Biochemist: The target is a DUF538 family protein from Rosales: MGFFSFKQNLILSLTIFFSLFTKSLASQISVYQVLNDYDFPSGILPKGVENYDLDVSTGEFAAYFSGSCSFSLEDSYQLYYEPAIRGHISKGRLQSLKGVSVKLFWFWVNIVEVRRAGNDLEFSVGFAGAGFPVDNFEESPQCGCGLNCNFGVSSF

The starting minibinder is: SPKIFIKDPPEALEKLKIYVKEGLKRFPHDPEAQRILRLALERLDALERKAEAEGPDVPYSPEHIATLIESIYAQMYVAANQ

Here is the predicted structure of the unmutated complex.
């Protein structure tokens, strides 16, 4: 009885420690690595995600920035990320997206879905969308300058 | 250079009409924007009537609707980004 009680307490302690350790490891995995694990390139999200929530059993997620994030891509596409973005992630698919918008004419329109189709990413606003090569999204944009940032280089 | 696709041609037509009508309100004192947006609206109205008149067995495909909408969109995009 005493020997069993020691083993039970040790097993319980190791189980609790392992749970806490694995929970800590999960919170340390970057959101960009999570994207890669779901067959998405890192460039789906701009740099600067401070924290995220992910329920792996449902795919329900939220990602958090310090503030809103906007930038232009290819001098044509104006993007806006709210401070909290939400959705549902599964392998090769982001659905029910909230908080990510693109400018169409003079309106901001919500991007509701991103789907990986082979070597293309398909971004949908619902009734329509656009496909782009996956390779265009290997690098995460920076808020403000997007991909055209003069890192470490002055105007000289 | 993106590949445009249309998932729901009737909704795409309706949404684009809404955007054009709002553009007409947004640029009331711009004669060129007014001209382009009114022409776009007339084309969208005509396409919508054709799609409704031909019913669920419409002989044109989503690809044909997408091509026409893309042409109107390109004209409006130039006008909106002056």
């Amino acid at each position: 009885m005493g020997f069993f009680s020691f083993k039970q307490n040790l097993i319980l302690s190791l189980t609790i420690f392992f749970s806490l350790f694995t929970k800590s490891l999960a919170s340390q995995i970057s959101v960009y690595q999570v994207l890669n694990d779901y067959d998405f390139p890192s460039g789906i999200l701009p740099k600067g995600v401070e924290n995220y929530d992910l329920d792996v059993s449902t795919g329900e997620f939220a990602a958090y920035f310090s503030g809103s994030c906007s930038f232009s891509l290819e001098d044509s596409y104006q993007l806006y990320y709210e401070p909290a973005i939400r959705g549902h992630i599964s392998k090769g698919r982001l659905q029910s997206l909230k908080g990510v918008s693109v400018k169409l004419f003079w309106f901001w329109v919500n991007i509701v879905e991103v789907r990986r189709a082979g070597n293309d990413l398909e971004f949908s606003v619902g009734f329509a969308g656009a496909g782009f090569p996956v390779d265009n999204f290997e690098e995460s944009p920076q808020c403000g300058c997007g991909l055209n940032c003069n890192f470490g280089v002055s105007s000289f | 250079s993106p590949k445009i696709f249309i998932k729901d041609p009737p909704e795409a037509l309706e949404k684009l009409k809404i955007y054009v009508k709002e553009g007409l309100k947004r640029f009331p004192h711009d004669p060129e924007a007014q001209r382009i947006l009114r022409l776009a609206l007339e084309r969208l109205d005509a396409l919508e009537r054709k799609a409704e008149a031909e019913g669920p067995d419409v002989p044109y495909s989503p690809e044909h609707i997408a091509t026409l909408i893309e042409s109107i969109y390109a004209q409006m995009y130039v006008a909106a980004n002056q």

Structural biologist: All structures and binding effects here are computed, and experiments would be needed to confirm them.

Biochemist: What does K7A do in the binder?

Structural biologist: Predicted affinity is higher, so this becomes the parent. The loop lysine forms a salt bridge with target E113 and packs against target F127. Alanine gives up both, keeping only the backbone hydrogen bond to F127, so the contacts don't explain the gain.

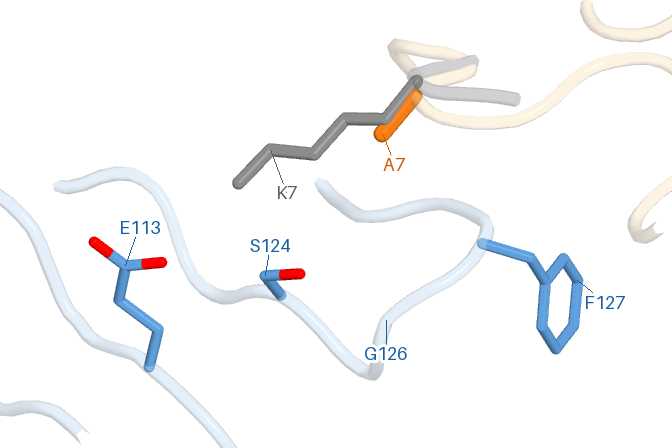
K7A near target E113 and F127, with the old side chain gray, the new one orange and target residues blue. Each close-up shows one of several predicted models, with close polar atoms joined by dashes; the text follows the consensus of the predictions, so the two can differ.

Biochemist: And D8G, next door?

Structural biologist: Predicted binding is greatly reduced, and the parent stays. Aspartate packs against target F127 and shares a backbone hydrogen bond with it, whereas glycine hardly reaches it. Glycine's flexibility probably loosens the loop.

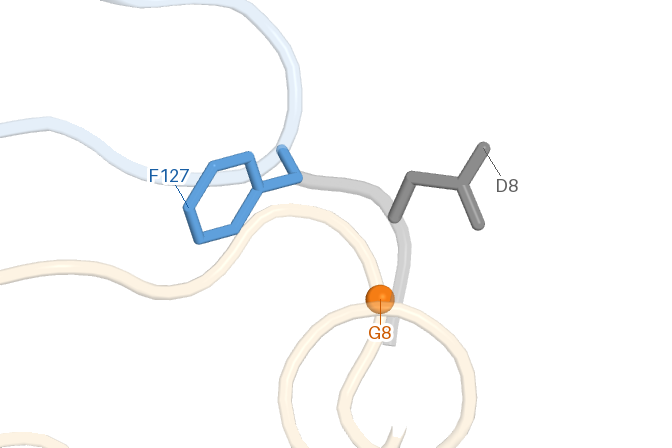
D8G beside target F127.

Biochemist: What about E22D/I69K/Q75M?

Structural biologist: The trio is predicted to boost binding and is carried forward. In helix 1, the shorter D22 trades packing against target W106 for a hydrogen bond to it, still touching target F107. In helix 3, K69 loses isoleucine's faint contact with target F105, while M75 packs against F105 and W106, where glutamine had no lasting contact. Methionine suits those rings, but no edit can be credited separately.

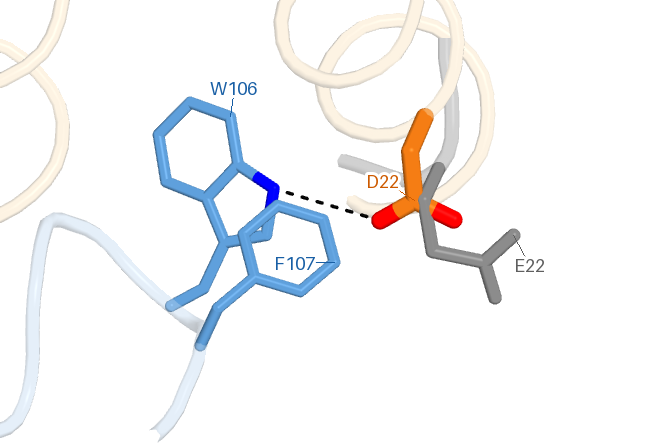
E22D with target W106 and F107.

Biochemist: How does K3F/D8E/M76S fare?

Structural biologist: Predicted binding is unchanged, so we keep the parent. In the binder's strand, F3 replaces a salt bridge to target D120 with packing and retains the backbone bond to target G131. E8 preserves the backbone bond to target F127, while the small S76 nearly loses target F105.

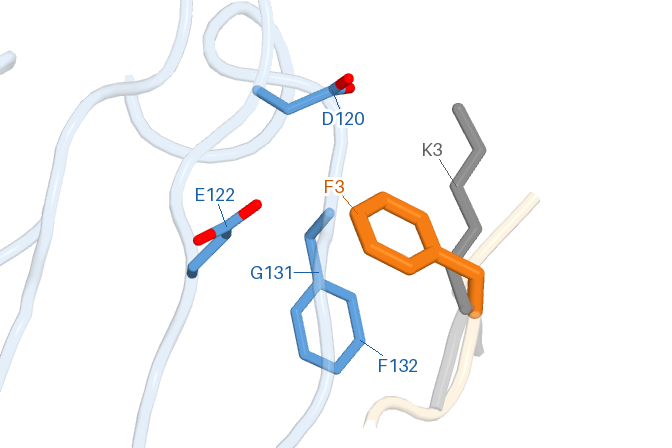
K3F near target D120 and G131.

Biochemist: And F5Q/Y19H/R26Y?

Structural biologist: That variant is predicted to diminish binding and is dropped. Binder F5 lies across target strand residues E122, S124, G129 and A130; glutamine keeps only the backbone bond to G129. In helix 1, H19 gains a backbone hydrogen bond to target W106 but loses target F105 and F127. Y26 touches W106 as arginine does. Lost hydrophobic cover is a plausible cause.

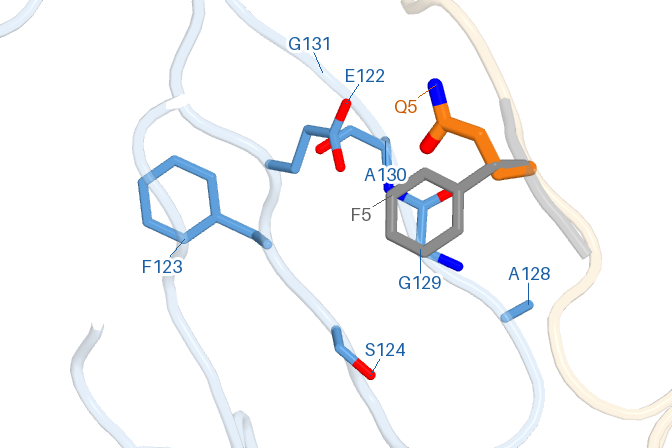
F5Q by target E122, S124, G129 and A130.

Biochemist: What happens with F5L/F27I/L37K?

Structural biologist: Predicted affinity is much lower, so the parent stands. Leucine is hydrophobic, yet it too loses the packing of binder F5. Loop residue I27 no longer holds target W106, and K37 in helix 2 only grazes it. Two patches suffer together, leaving the blame unassigned.

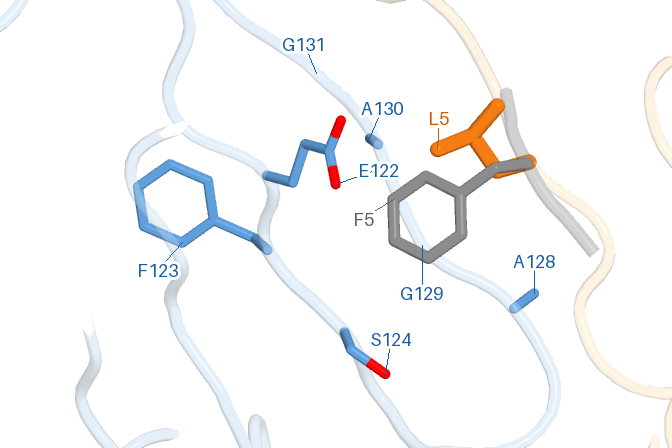
F5L by target E122, S124, G129 and A130.

Biochemist: How about D22Y/G23M/I72M?

Structural biologist: It is predicted to be neutral and isn't kept. Y22 swaps the hydrogen bond to target W106 for packing, M23 reaches target F105 and W106, and M72 shifts from F105 to target A128. Binder L16 and R26 lose their contacts, perhaps offsetting the added packing.

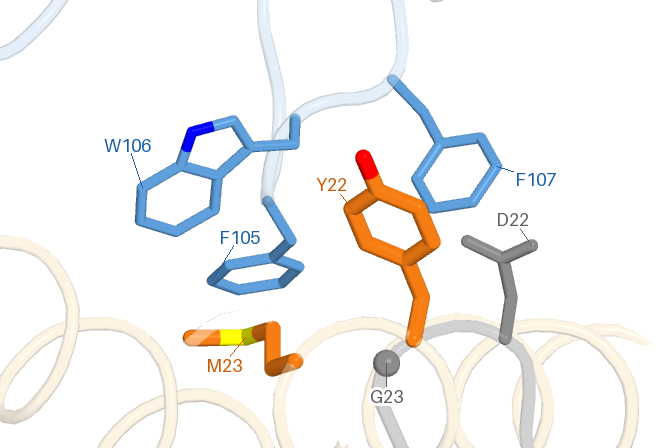
D22Y/G23M with target F105, W106 and F107.

Biochemist: What does K15T do?

Structural biologist: Predicted affinity holds level, and the parent remains. Threonine in helix 1 packs against target F127 as lysine does, so the charge seems dispensable.

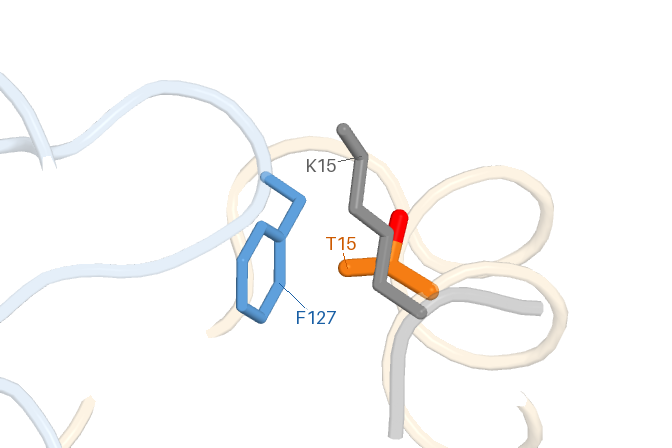
K15T beside target F127.

Biochemist: And P2T/I6F/R26I?

Structural biologist: This set is predicted to be deleterious and is discarded. T2 loses proline's contact with target F132, although F6 packs better on target A128 and I26 still meets target W106. Binder D22 also loses its hydrogen bond to W106. These losses may outweigh the extra packing.

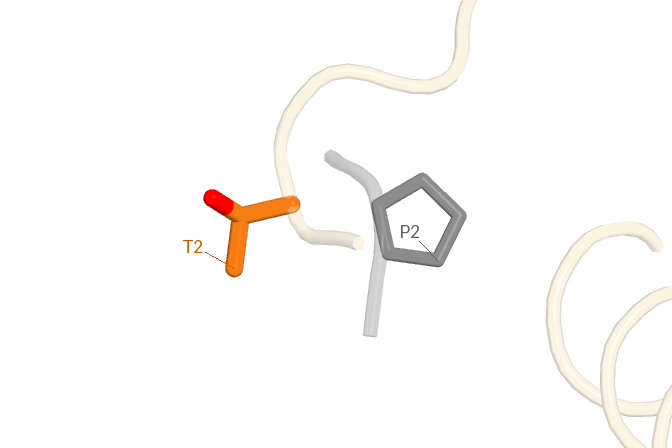
P2T, with the old binder laid onto the new pose and no target residue close enough to draw.

Biochemist: What comes of I6L/A7S/D8N?

Structural biologist: Predicted binding is about the same, so the parent stays. L6 rests on target A128, which isoleucine only brushes. S7 and N8 both keep their backbone bonds to target F127, suggesting that position 8 needs no negative charge.

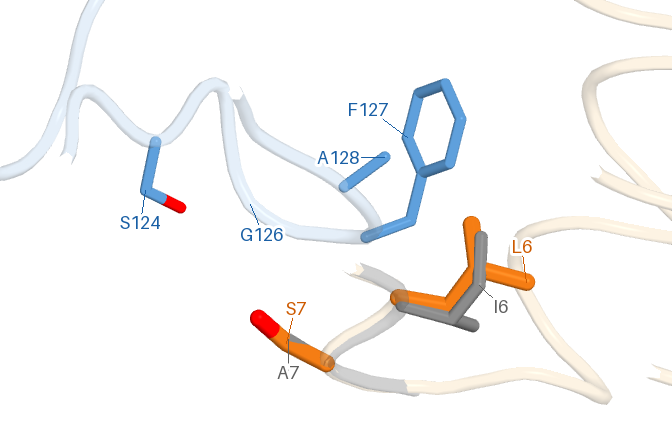
I6L/A7S near target F127 and A128.

Biochemist: What about H64Q?

Structural biologist: The edit is predicted to be neutral and isn't adopted. Neither side chain at this helix 3 position makes lasting contact with the target.

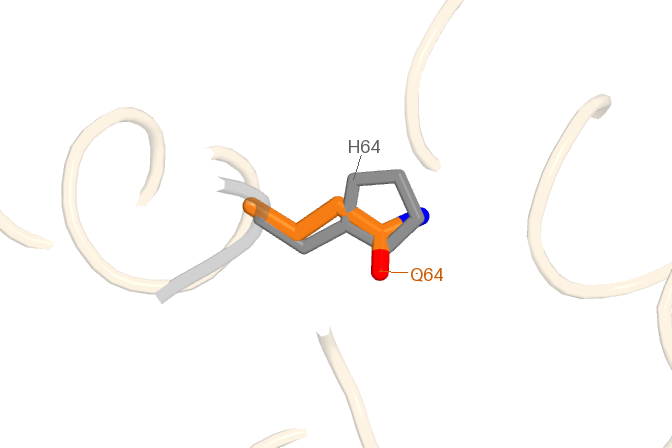
H64Q, with no target residue close enough to draw.

Biochemist: And I4V/A12N/R26K?

Structural biologist: Predicted affinity is far lower, and the variant is dropped. V4 skims target G129 and A130 like isoleucine, K26 keeps target W106, and N12 adds a hydrogen bond to the backbone of target F127 while still packing there. Binder L16 loses target F105, but that also happens in neutral variants. The contacts don't account for such a fall.

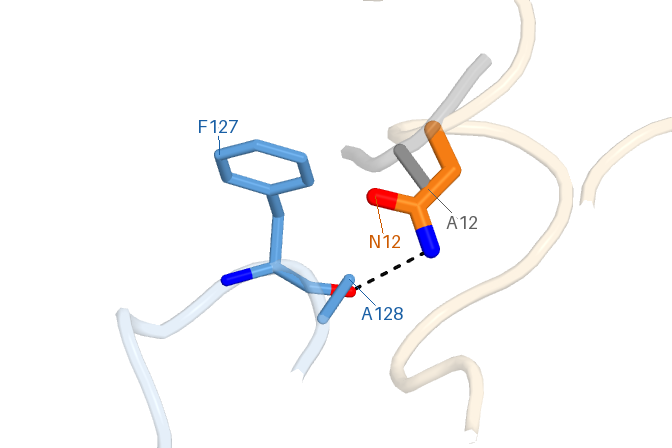
A12N with target F127 and A128.

Biochemist: How does F5K/L16I/Y19H do?

Structural biologist: Predicted binding is reduced, so we keep the parent. K5 forms a salt bridge with target E122, but sits near positively charged target R115 and loses the ring's packing. I16 loses target F105 and almost loses target F127, and H19 again gives up both. The new charge pair seemingly cannot make up for so much lost packing.

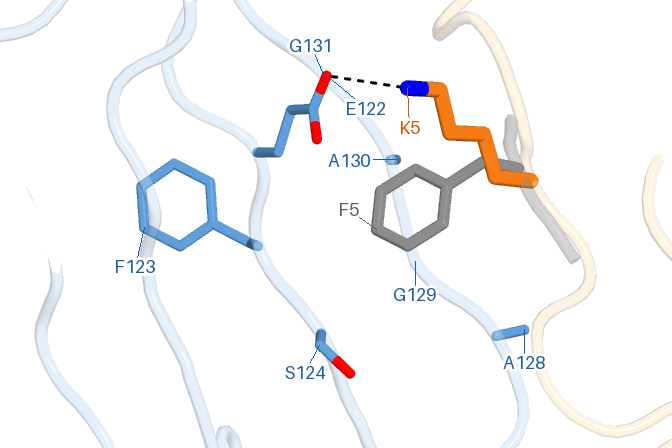
F5K by target E122, S124, G129 and A130.

Biochemist: What if we revert with A7K?

Structural biologist: Predicted binding is unchanged, and alanine stays. The salt bridge to target E113 returns with no apparent benefit. Alanine's earlier advantage doesn't show in this parent, so it may depend on context.

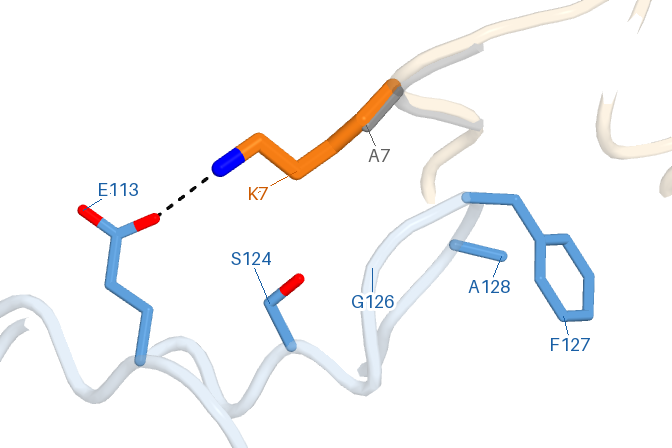
A7K near target E113 and F127.

Biochemist: And Y19V?

Structural biologist: It is predicted to be neutral, leaving the parent in place. Valine loses target F127 but keeps target F105 and F107 and adds W106. A ring seems unnecessary here; unlike histidine, valine preserves hydrophobic contact with F105.

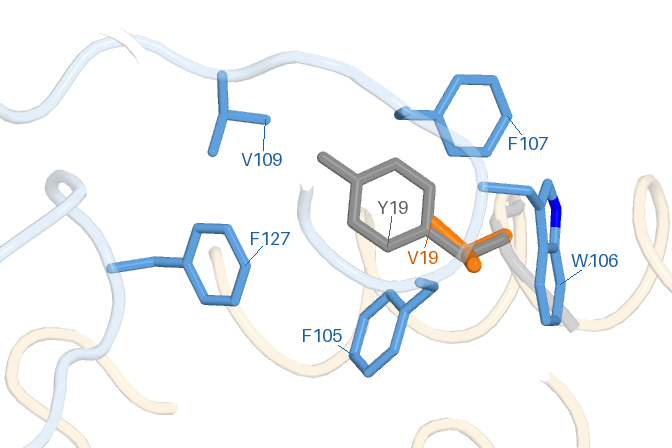
Y19V with target F105, W106, F107 and F127.

Biochemist: What does K3M do?

Structural biologist: Predicted affinity is similar, so lysine stays. Methionine loses the salt bridge to target D120 but keeps the backbone bond to target G131. As with F3, the strand pairing seems to matter more than the charge.

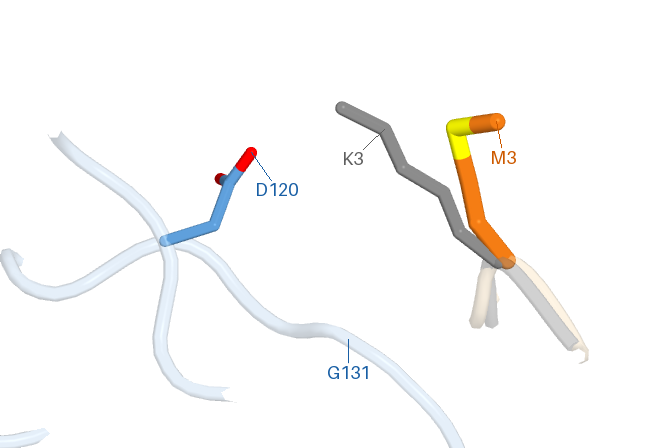
K3M with target D120 and G131.

Biochemist: And I4L/V20A/H64Q?

Structural biologist: Predicted binding is improved, making this the parent. L4 only skims target G129 and A130, as isoleucine does, and positions 20 and 64 make no lasting target contact before or after. H64Q alone is predicted to be neutral, which points toward the other two edits. They might adjust the binder's own packing, but the contacts offer no explanation.

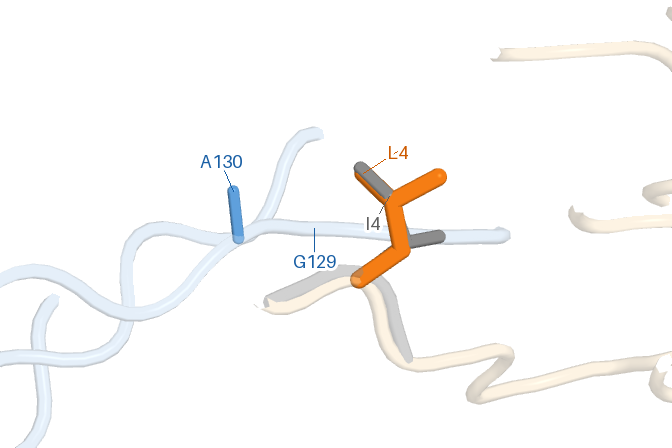
I4L beside target G129 and A130.

Biochemist: Which design is best overall?

Structural biologist: The one carrying I4L/K7A/V20A/E22D/H64Q/I69K/Q75M, whose predicted affinity is much higher than at the start: SPKLFIADPPEALEKLKIYAKDGLKRFPHDPEAQRILRLALERLDALERKAEAEGPDVPYSPEQIATLKESIYAMMYVAANQ

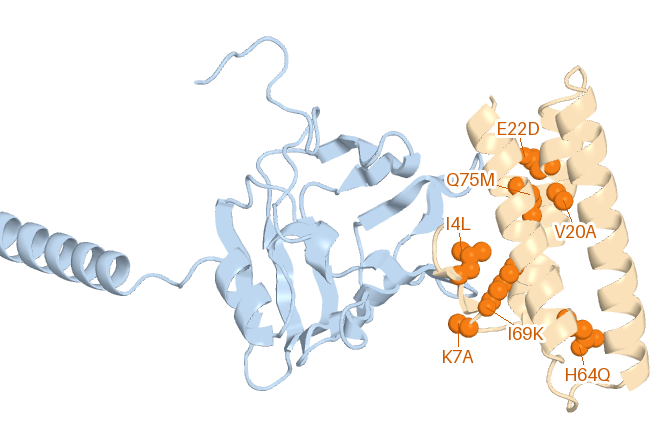
The final complex, with the target pale blue, the binder pale orange and side chains that differ from the start as orange spheres.

Biochemist: So what does this target want from a binder?

Structural biologist: The predictions favor backbone pairing along its strand and hydrophobic cover for its aromatic loops. Binder positions 3, 5, 7 and 8 bond to the backbone of target G131, G129 and F127. Phenylalanine is favored at 5, though its replacements all come with other edits. Binder P2 meets target F132, and E11, A12 and K15 flank target F127.

Around target F105, W106 and F107, the favored design places hydrophobic L16, Y19 (valine also serves), F27, L37, I72 and M75, with D22 hydrogen bonding to W106 and R26 packing against it. The salt bridges from binder positions 3 and 7 look optional.

Above all, the predictions argue against glycine at binder position 8. More tentatively, since these edits come in groups, they disfavor histidine at 19, replacing F5 or R26, and stripping hydrophobic contact from target W106.